# Mutations in a minibinder against archaemetzincin

The target was bacterial archaemetzincin.

Target sequence: MIALVPVGEIEANILEYLKDSLKVRLAREVVIESELDVPGSAYNPKRNQYYATPIVKSISDSVNGYDKVLGVIDSDLWVPGLNFIFGEAEGIRGKTGIISLSRLRQEFYGLPPDTNLFYERALKEAVHELGHLYGLLHCANPGCVMHFSNSLRDTDYKDSKFCPECVRKLQLQE

Starting binder sequence: MEEVLEQLGITQEELLMYGAMFFDEDDEPYKIRYFDEDREPVYAIVEKDENGELHARIGDAEEFESDPLFAEKIRLR

Structure prediction before any mutation:
């Protein structure tokens, strides 16, 4: 069973979309958990970003009784060594990950809104981070959801599905 | 950094909005991924010369992906 955990206020429609879509993509029950506060201590005012790693740890410490936990935050994330990230897994085969919605909207880039594109992007990031939690590494196939996205153009190019090789890898660990 | 962006022909605003920048263990920029005027991906490698000045050269996706330092930075992302 997978928990979706809103970190801060998250629109109900995107949470329901992720819940229903992840159930299909991962063949796992998905539940929406109670909202957690955004930890103010993780905020970096110079960057106007949140440091992702301690947030993932805080979620992991607070949410128990699930196989996997995915945080959903609507603030921009960063980690040392990168200027931003779309998401982070606690570890390969870890319990907890996070995705950020903020850069997935057209509005972030000064472009007209596109709800369907936003939902598709969010699903791809969610499946990607959960793929890490289920033991997958990055895939060299640019059409696979497990391909690393340097930017939204990479995300828009790839599918929300695992390629056949990644599907086989998931099945072997079962 | 300004010299590197000038060499690449991109503004700081363009990098922040549409690029990805990666930093080495000394918090120095060492890889930049962005899009050129034709919307094609560019994989730039940032290197220091003998004087400590930063210079950019054009690499490719394989050079990013095969670098163990880069692989570690993105492993959980």
């Amino acid at each position: 069973m997978i928990a979706l955990v809103p970190v801060g206020e998250i629109e109900a429609n995107i949470l329901e979309y992720l819940k229903d879509s992840l159930k299909v993509r991962l063949a796992r029950e998905v539940v929406i958990e109670s909202e957690l506060d955004v930890p103010g201590s993780a905020y970096n005012p110079k960057r106007n970003q949140y440091y992702a790693t301690p947030i993932v740890k805080s979620i992991s410490d607070s949410v128990n009784g699930y196989d996997k936990v995915l945080g959903v935050i609507d603030s921009d994330l960063w980690v040392p060594g990168l200027n931003f990230i779309f998401g982070e897994a606690e570890g390969i085969r870890g319990k907890t990950g996070i995705i950020s919605l903020s850069r997935l909207r057209q509005e972030f880039y000064g472009l007209p809104p596109d709800t369907n594109l936003f939902y598709e992007r969010a699903l791809k990031e969610a499946v990607h981070e959960l793929g890490h939690l289920y033991g997958l590494l990055h895939c060299a196939n640019p059409g696979c959801v497990m391909h690393f996205s340097n930017s939204l153009r990479d995300t828009d190019y790839k599918d929300s599905k695992f390629c056949p090789e990644c599907v086989r890898k998931l099945q072997l660990q079962e | 950094m300004e010299e590197v962006l000038e060499q690449l022909g991109i503004t700081q605003e363009e990098l922040l909005m549409y690029g990805a920048m990666f930093f080495d263990e000394d918090d120095e920029p060492y890889k930049i991924r962005y899009f050129d005027e034709d919307r094609e991906p560019v994989y730039a490698i940032v290197e220091k010369d003998e004087n400590g000045e930063l210079h950019a050269r054009i690499g490719d996706a394989e050079e990013f992906e095969s670098d163990p330092l880069f692989a570690e930075k993105i492993r959980l992302r």

All structures and binding changes described here were predicted by a computational model, and none was observed experimentally.

## Candidate 1: F to D at position 23

With F changed to D at position 23, the design was expected to be a much weaker binder. In the parent, this first-strand residue lay against target G81, L82 and N83 and shared a backbone hydrogen bond with G81. The mutant could not be placed reliably, plausibly because a short, charged side chain could not replace the ring's packing. The starting design remained the parent.

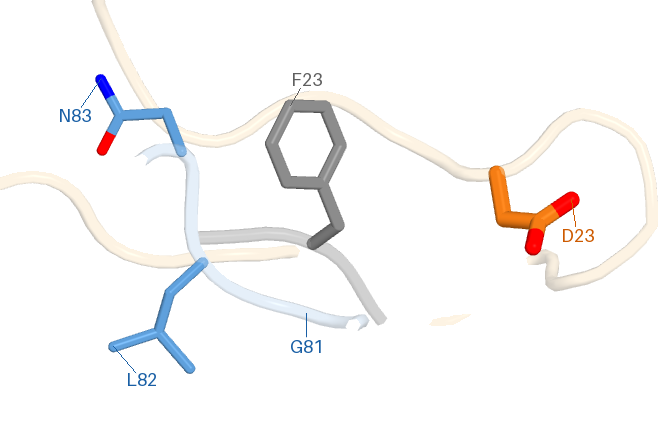
F to D at position 23, overlaid on the parent's pose, with the old side chain gray, the new one orange and target G81, L82 and N83 blue. Throughout, dashed lines are the polar contacts of just the one model drawn; only those that persist from model to model count as bonds in the text.

## Candidate 2: F to Y at position 70, I to Q at position 74

The calculation strongly disfavored F to Y at position 70 combined with I to Q at position 74. In the parent's fourth helix, F70 only grazed target N150, while I74 rested on target H138 and F148. No dependable complex emerged. Losing the nonpolar contact at 74 seemed the likelier cause, although neither mutation was isolated. Both were dropped.

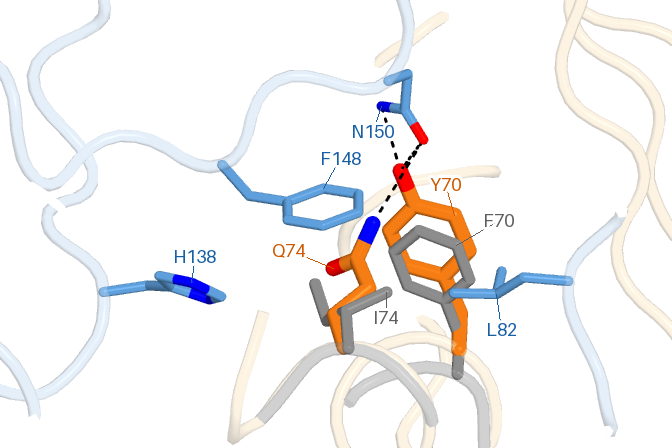
I to Q at position 74 and F to Y at position 70, with target L82, H138, F148 and N150.

## Candidate 3: R to Q at position 33, F to K at position 35, L to F at position 76

Changing R to Q at position 33, F to K at position 35 and L to F at position 76 made the design less likely to bind, by the model. In the parent's second strand, R33 formed a salt bridge with target D154, and F35 leaned on target R153. Binder L76, in the terminal loop, touched target G91 and I92.

The new pose was uncertain. A lost salt bridge, a positive charge beside target R153 or a bulky ring at 76 could each have contributed. The parent was kept.

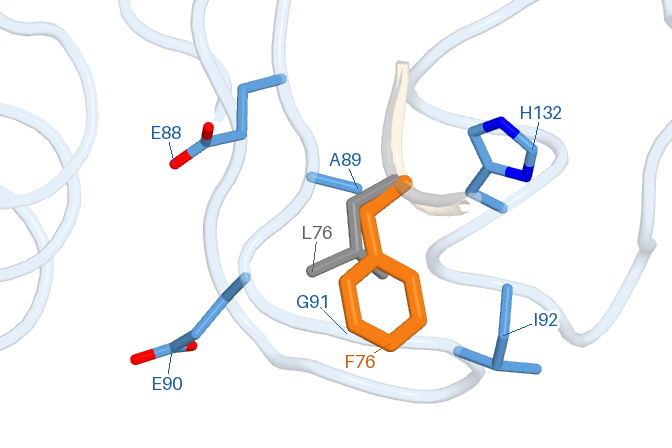
L to F at position 76, with target E88, A89, E90, G91, I92 and H132.

## Candidate 4: L to K at position 76

On its own, L to K at position 76 was disfavored by the calculation. The leucine had packed against target G91 and I92 while its backbone paired with target A89. The lysine variant had no trustworthy pose, suggesting that this nonpolar patch suited a charged side chain poorly. Leucine stayed.

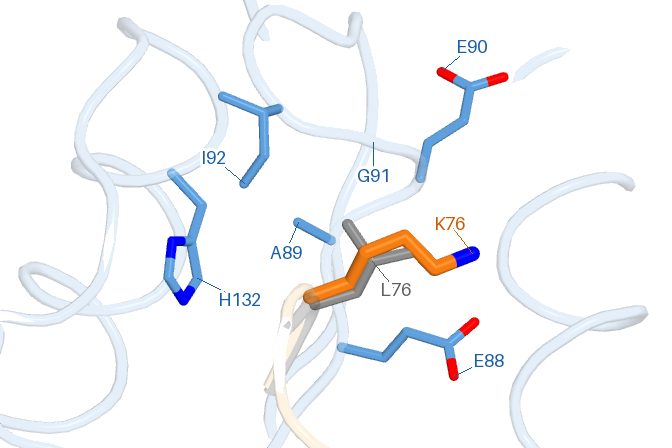
L to K at position 76, with target residues including A89, G91 and I92.

## Candidate 5: I to Y at position 74, R to Y at position 77

A much weaker binder was expected from I to Y at position 74 with R to Y at position 77. The parent's terminal R77 lay along target V79 and I85, formed a salt bridge with target E88, and hydrogen-bonded through its backbone to target H128 and H138. The model could not settle on a placement for the candidate. Tyrosine could not supply that salt bridge, and at 74 it may have crowded target H138 and F148. Neither mutation was kept.

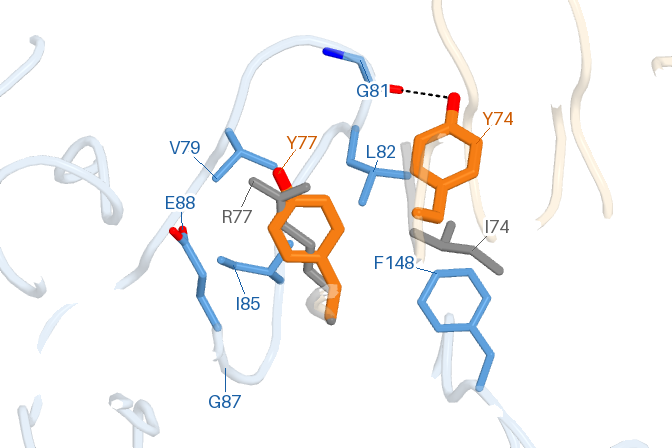
R to Y at position 77 and I to Y at position 74, with target residues including V79, I85, E88 and F148.

## Candidate 6: M to I at position 21, F to T at position 35, R to Y at position 39

Together, M to I at position 21, F to T at position 35 and R to Y at position 39 were favored by the calculation. Binder I21 preserved methionine's packing and backbone hydrogen bonds with target N83. T35 still touched target R153, but added a backbone hydrogen bond to it and a hydrogen bond to target D154. In the third strand, Y39 packed against target R153, which R39 had scarcely reached. The backbone of binder D36 also gained a bond to that arginine.

A small hydroxyl side chain near the aspartate and a neutral ring beside the arginine plausibly suited this charged patch, though credit could not be divided. This candidate became the parent.

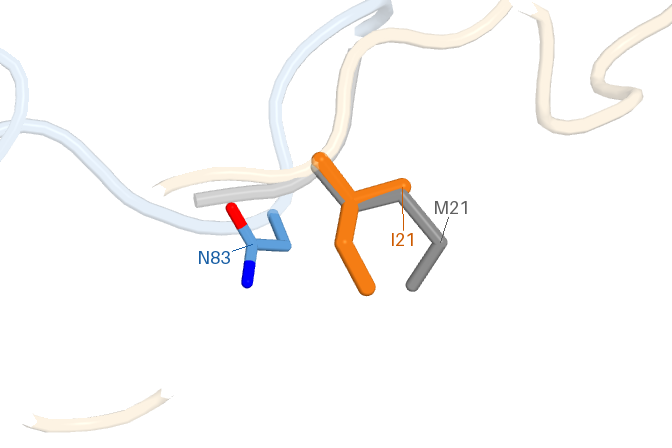
M to I at position 21, with target N83.

## Candidate 7: D to N at position 36

After D to N at position 36, the design was about as likely to bind as the parent, by the model. Both residues reached target R153 through their backbone, which probably explained why the side-chain charge mattered little. The mutation was not carried forward.

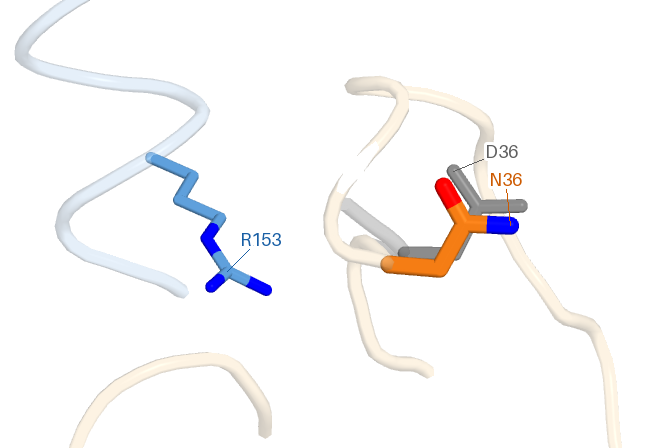
D to N at position 36, with target R153.

## Candidate 8: Y to I at position 18, A to P at position 20, L to M at position 76

The combination of Y to I at position 18, A to P at position 20 and L to M at position 76 was heavily disfavored by the calculation. In the binder's second helix, I18 lost tyrosine's packing against target R153 and its backbone hydrogen bond to target S151. P20 pressed on target L82 and F84, whereas alanine had made only glancing contacts, and M76 kept leucine's partners.

Nearby, binder M17 exchanged target Y109 and L111 for R153, and binder F23 lost target L82. New backbone bonds joined binder L16 and G19 to target L152 and N150. This pattern suggested a costly shift around positions 18 and 20, and the parent was retained.

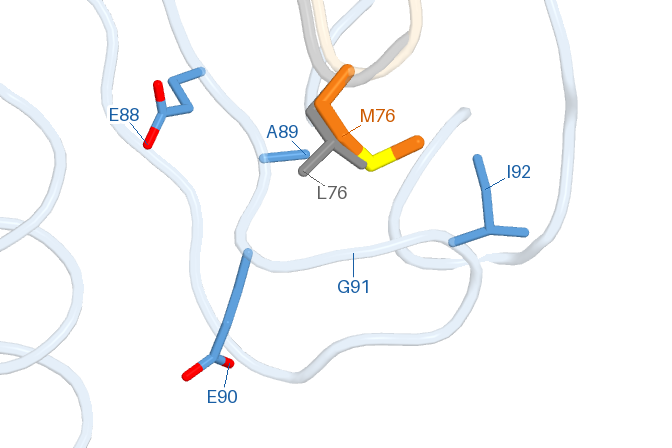
L to M at position 76, with target E88, A89, E90, G91 and I92.

## Candidate 9: Q to E at position 7

The calculation neither favored nor disfavored Q to E at position 7. This first-helix position had no lasting target contact with either residue, so the added charge presumably had little to act on. The parent was unchanged.

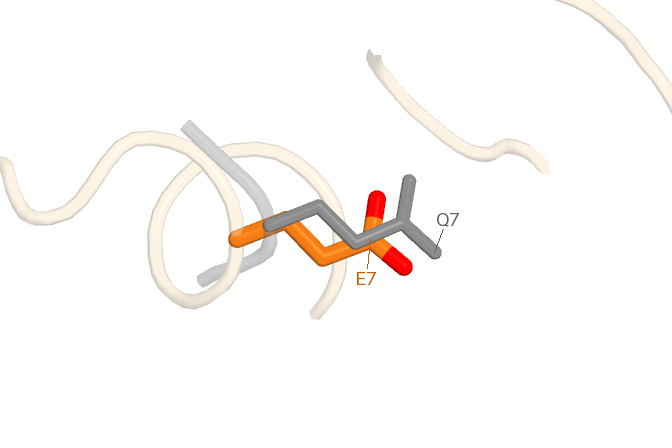
Q to E at position 7, with no target residue near enough to draw.

## Candidate 10: I to L at position 74

I to L at position 74 was expected to give a weaker binder. Isoleucine touched both target H138 and F148, whereas leucine kept only F148. Since the two are alike in size and hydrophobicity, side-chain shape appeared to matter, consistent with the earlier candidates carrying glutamine or tyrosine here. Isoleucine was retained.

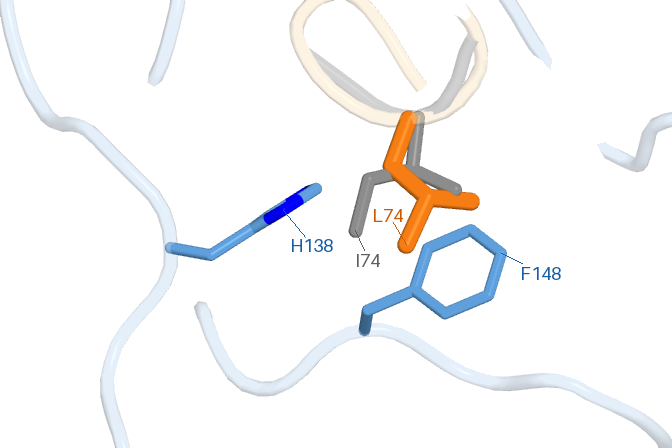
I to L at position 74, with target H138 and F148.

## Candidate 11: L to E at position 16, R to N at position 77

By the model, L to E at position 16 with R to N at position 77 left the design far less likely to bind. Binder L16 had rested on target Y109, which E16 only brushed. N77 kept target I85 and hydrogen-bonded to target G87, H128, H132 and H138, but lost target V79 and the salt bridge to E88. The added hydrogen bonds apparently did not offset the losses at the two positions. Both mutations were discarded.

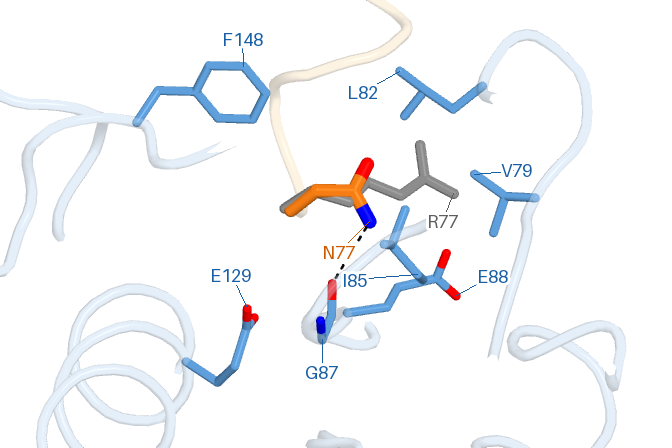
R to N at position 77, with target residues including V79, I85, G87 and E88.

## Candidate 12: A to S at position 20, K to A at position 73

The candidate carrying A to S at position 20 and K to A at position 73 was expected to be a stronger binder. Binder S20 hydrogen-bonded to the backbone of target N150, which alanine had only skimmed. A73 kept target L82 but gave up G81, and binder R77 lost its packing against target E88 while keeping the salt bridge. The new hydroxyl offered a plausible explanation, although removing the lysine may also have helped. Both mutations entered the parent.

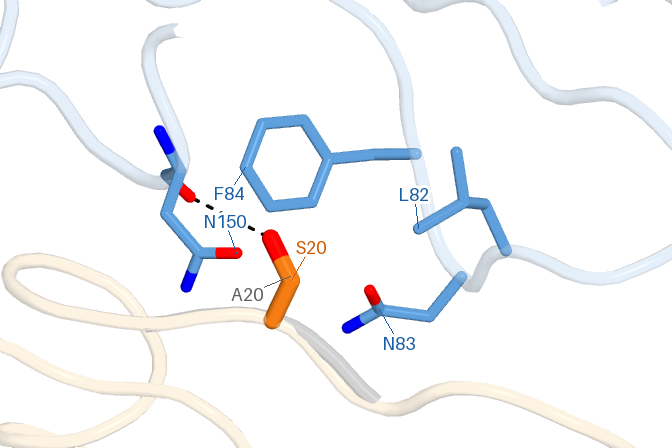
A to S at position 20, with target L82, N83, F84 and N150.

## Candidate 13: Y to I at position 18, G to A at position 19

Y to I at position 18 plus G to A at position 19 made binding much less likely, by the model. The parent's Y18 packed against and hydrogen-bonded to target R153, and its backbone bonded to target S151. Binder G19 lightly touched target F84, N150 and S151. No reliable pose was found. Both candidates containing I18 had fared badly, hinting that tyrosine mattered, but alanine might also have strained a backbone shape open to glycine. The parent stood.

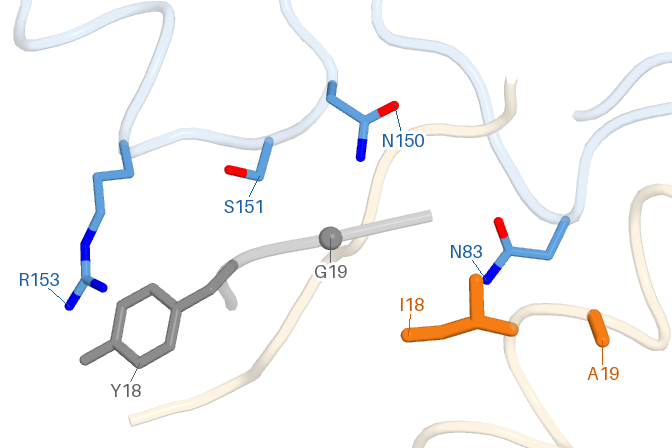
Y to I at position 18 and G to A at position 19, overlaid on the parent's pose, with target N83, N150, S151 and R153.

## Candidate 14: F to V at position 64

The calculation favored F to V at position 64. Neither residue at this third-helix position made a persistent target contact, so direct contacts did not explain the gain. Elsewhere, binder S20 added a hydrogen bond to target N150, and binder F22 and R33 settled against target F148, with R33 leaving N150. The smaller side chain may have let the binder repack. This candidate became the parent.

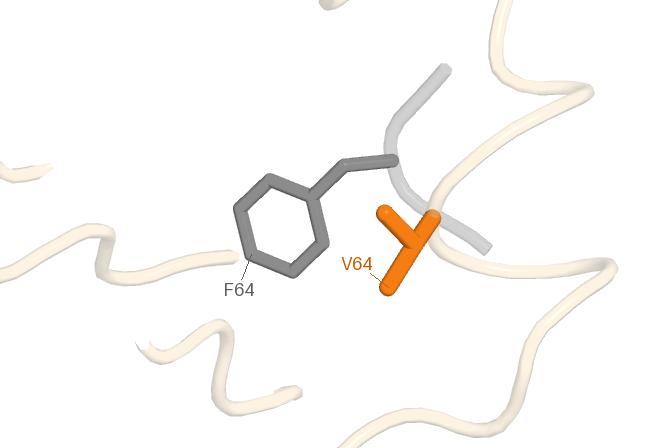
F to V at position 64, with no target residue close enough to show.

## Candidate 15: D to G at position 27, K to Y at position 31

D to G at position 27 with K to Y at position 31 was expected to leave binding about the same. The binder's loop residue D27 had only a marginal contact with target R47, which glycine lost, and position 31 had no sustained contact either way. Both seemed peripheral, and neither mutation was adopted.

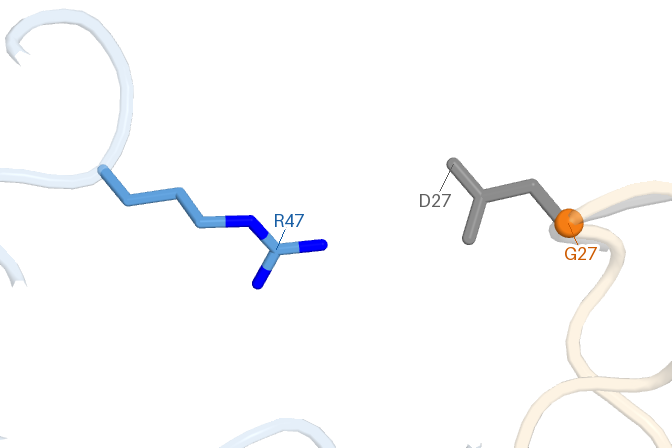
D to G at position 27, with target R47.

## Candidate 16: Y to K at position 30, D to N at position 36, L to I at position 69

Combining Y to K at position 30, D to N at position 36 and L to I at position 69 was expected to give a far weaker binder. Positions 30 and 69 had no stable target contact before or after, and N36 kept its backbone bond to target R153.

However, binder F22 and R33 lost target F148, and binder S20 lost its bond to the backbone of target N150. New contacts from binder L16, D27 and R33 to target F108, R47 and N150, respectively, apparently did not compensate. Because N36 had been neutral in an earlier parent, an indirect effect from position 30 or 69 seemed likelier. The parent was kept.

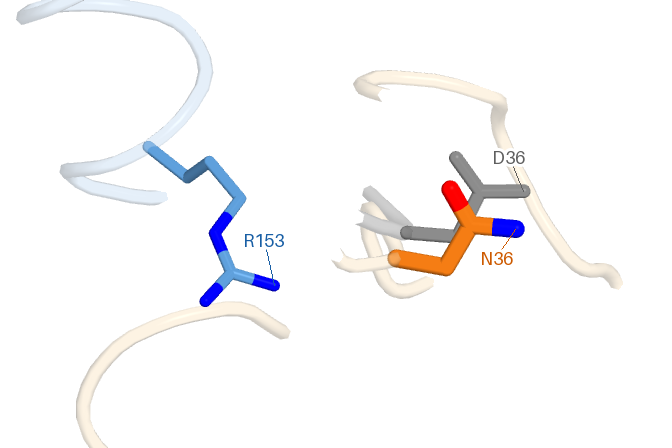
D to N at position 36, with target R153.

## The final design

Candidate 14 was the best overall and was expected to be a much stronger binder than the starting design. It carried I21, T35 and Y39 from candidate 6, S20 and A73 from candidate 12, and its own V64.

Final binder sequence: MEEVLEQLGITQEELLMYGSIFFDEDDEPYKIRYTDEDYEPVYAIVEKDENGELHARIGDAEEVESDPLFAEAIRLR

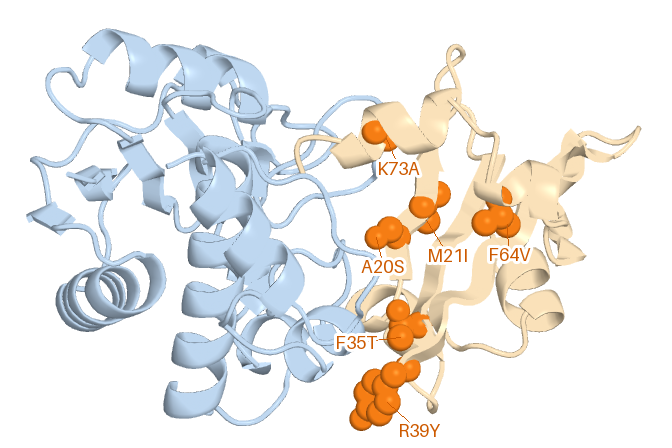
The final complex, with the target pale blue, the binder pale orange and side chains that differ from the start as orange spheres.

## What the predictions favored against this target

The predictions favored a binder strand whose backbone paired with target G81 and N83 through positions 23 and 21, with phenylalanines at 22 and 23 for packing. Near the binder's C terminus, they favored branched I74 against target H138 and F148, nonpolar L76 against target G91 and I92, and long, positive R77 reaching target E88.

Around target N150 to D154, the preferred design offered aromatic Y18 and Y39, small hydroxyl-bearing S20 and T35, and a salt bridge from R33. Its nonpolar L16 and M17 covered target Y109. Support for these choices came from modelled contacts and grouped mutations, so their individual roles remained inferences.

The calculation disfavored aspartate at 23, lysine at 76 and even leucine at 74, along with every combination that replaced Y18 or R77. It tolerated the mutations tried at 7, 27, 31 and, alone, 36. Positions outside the interface still needed care: valine at 64 was favored, whereas the combination altering 30 and 69 was strongly disfavored.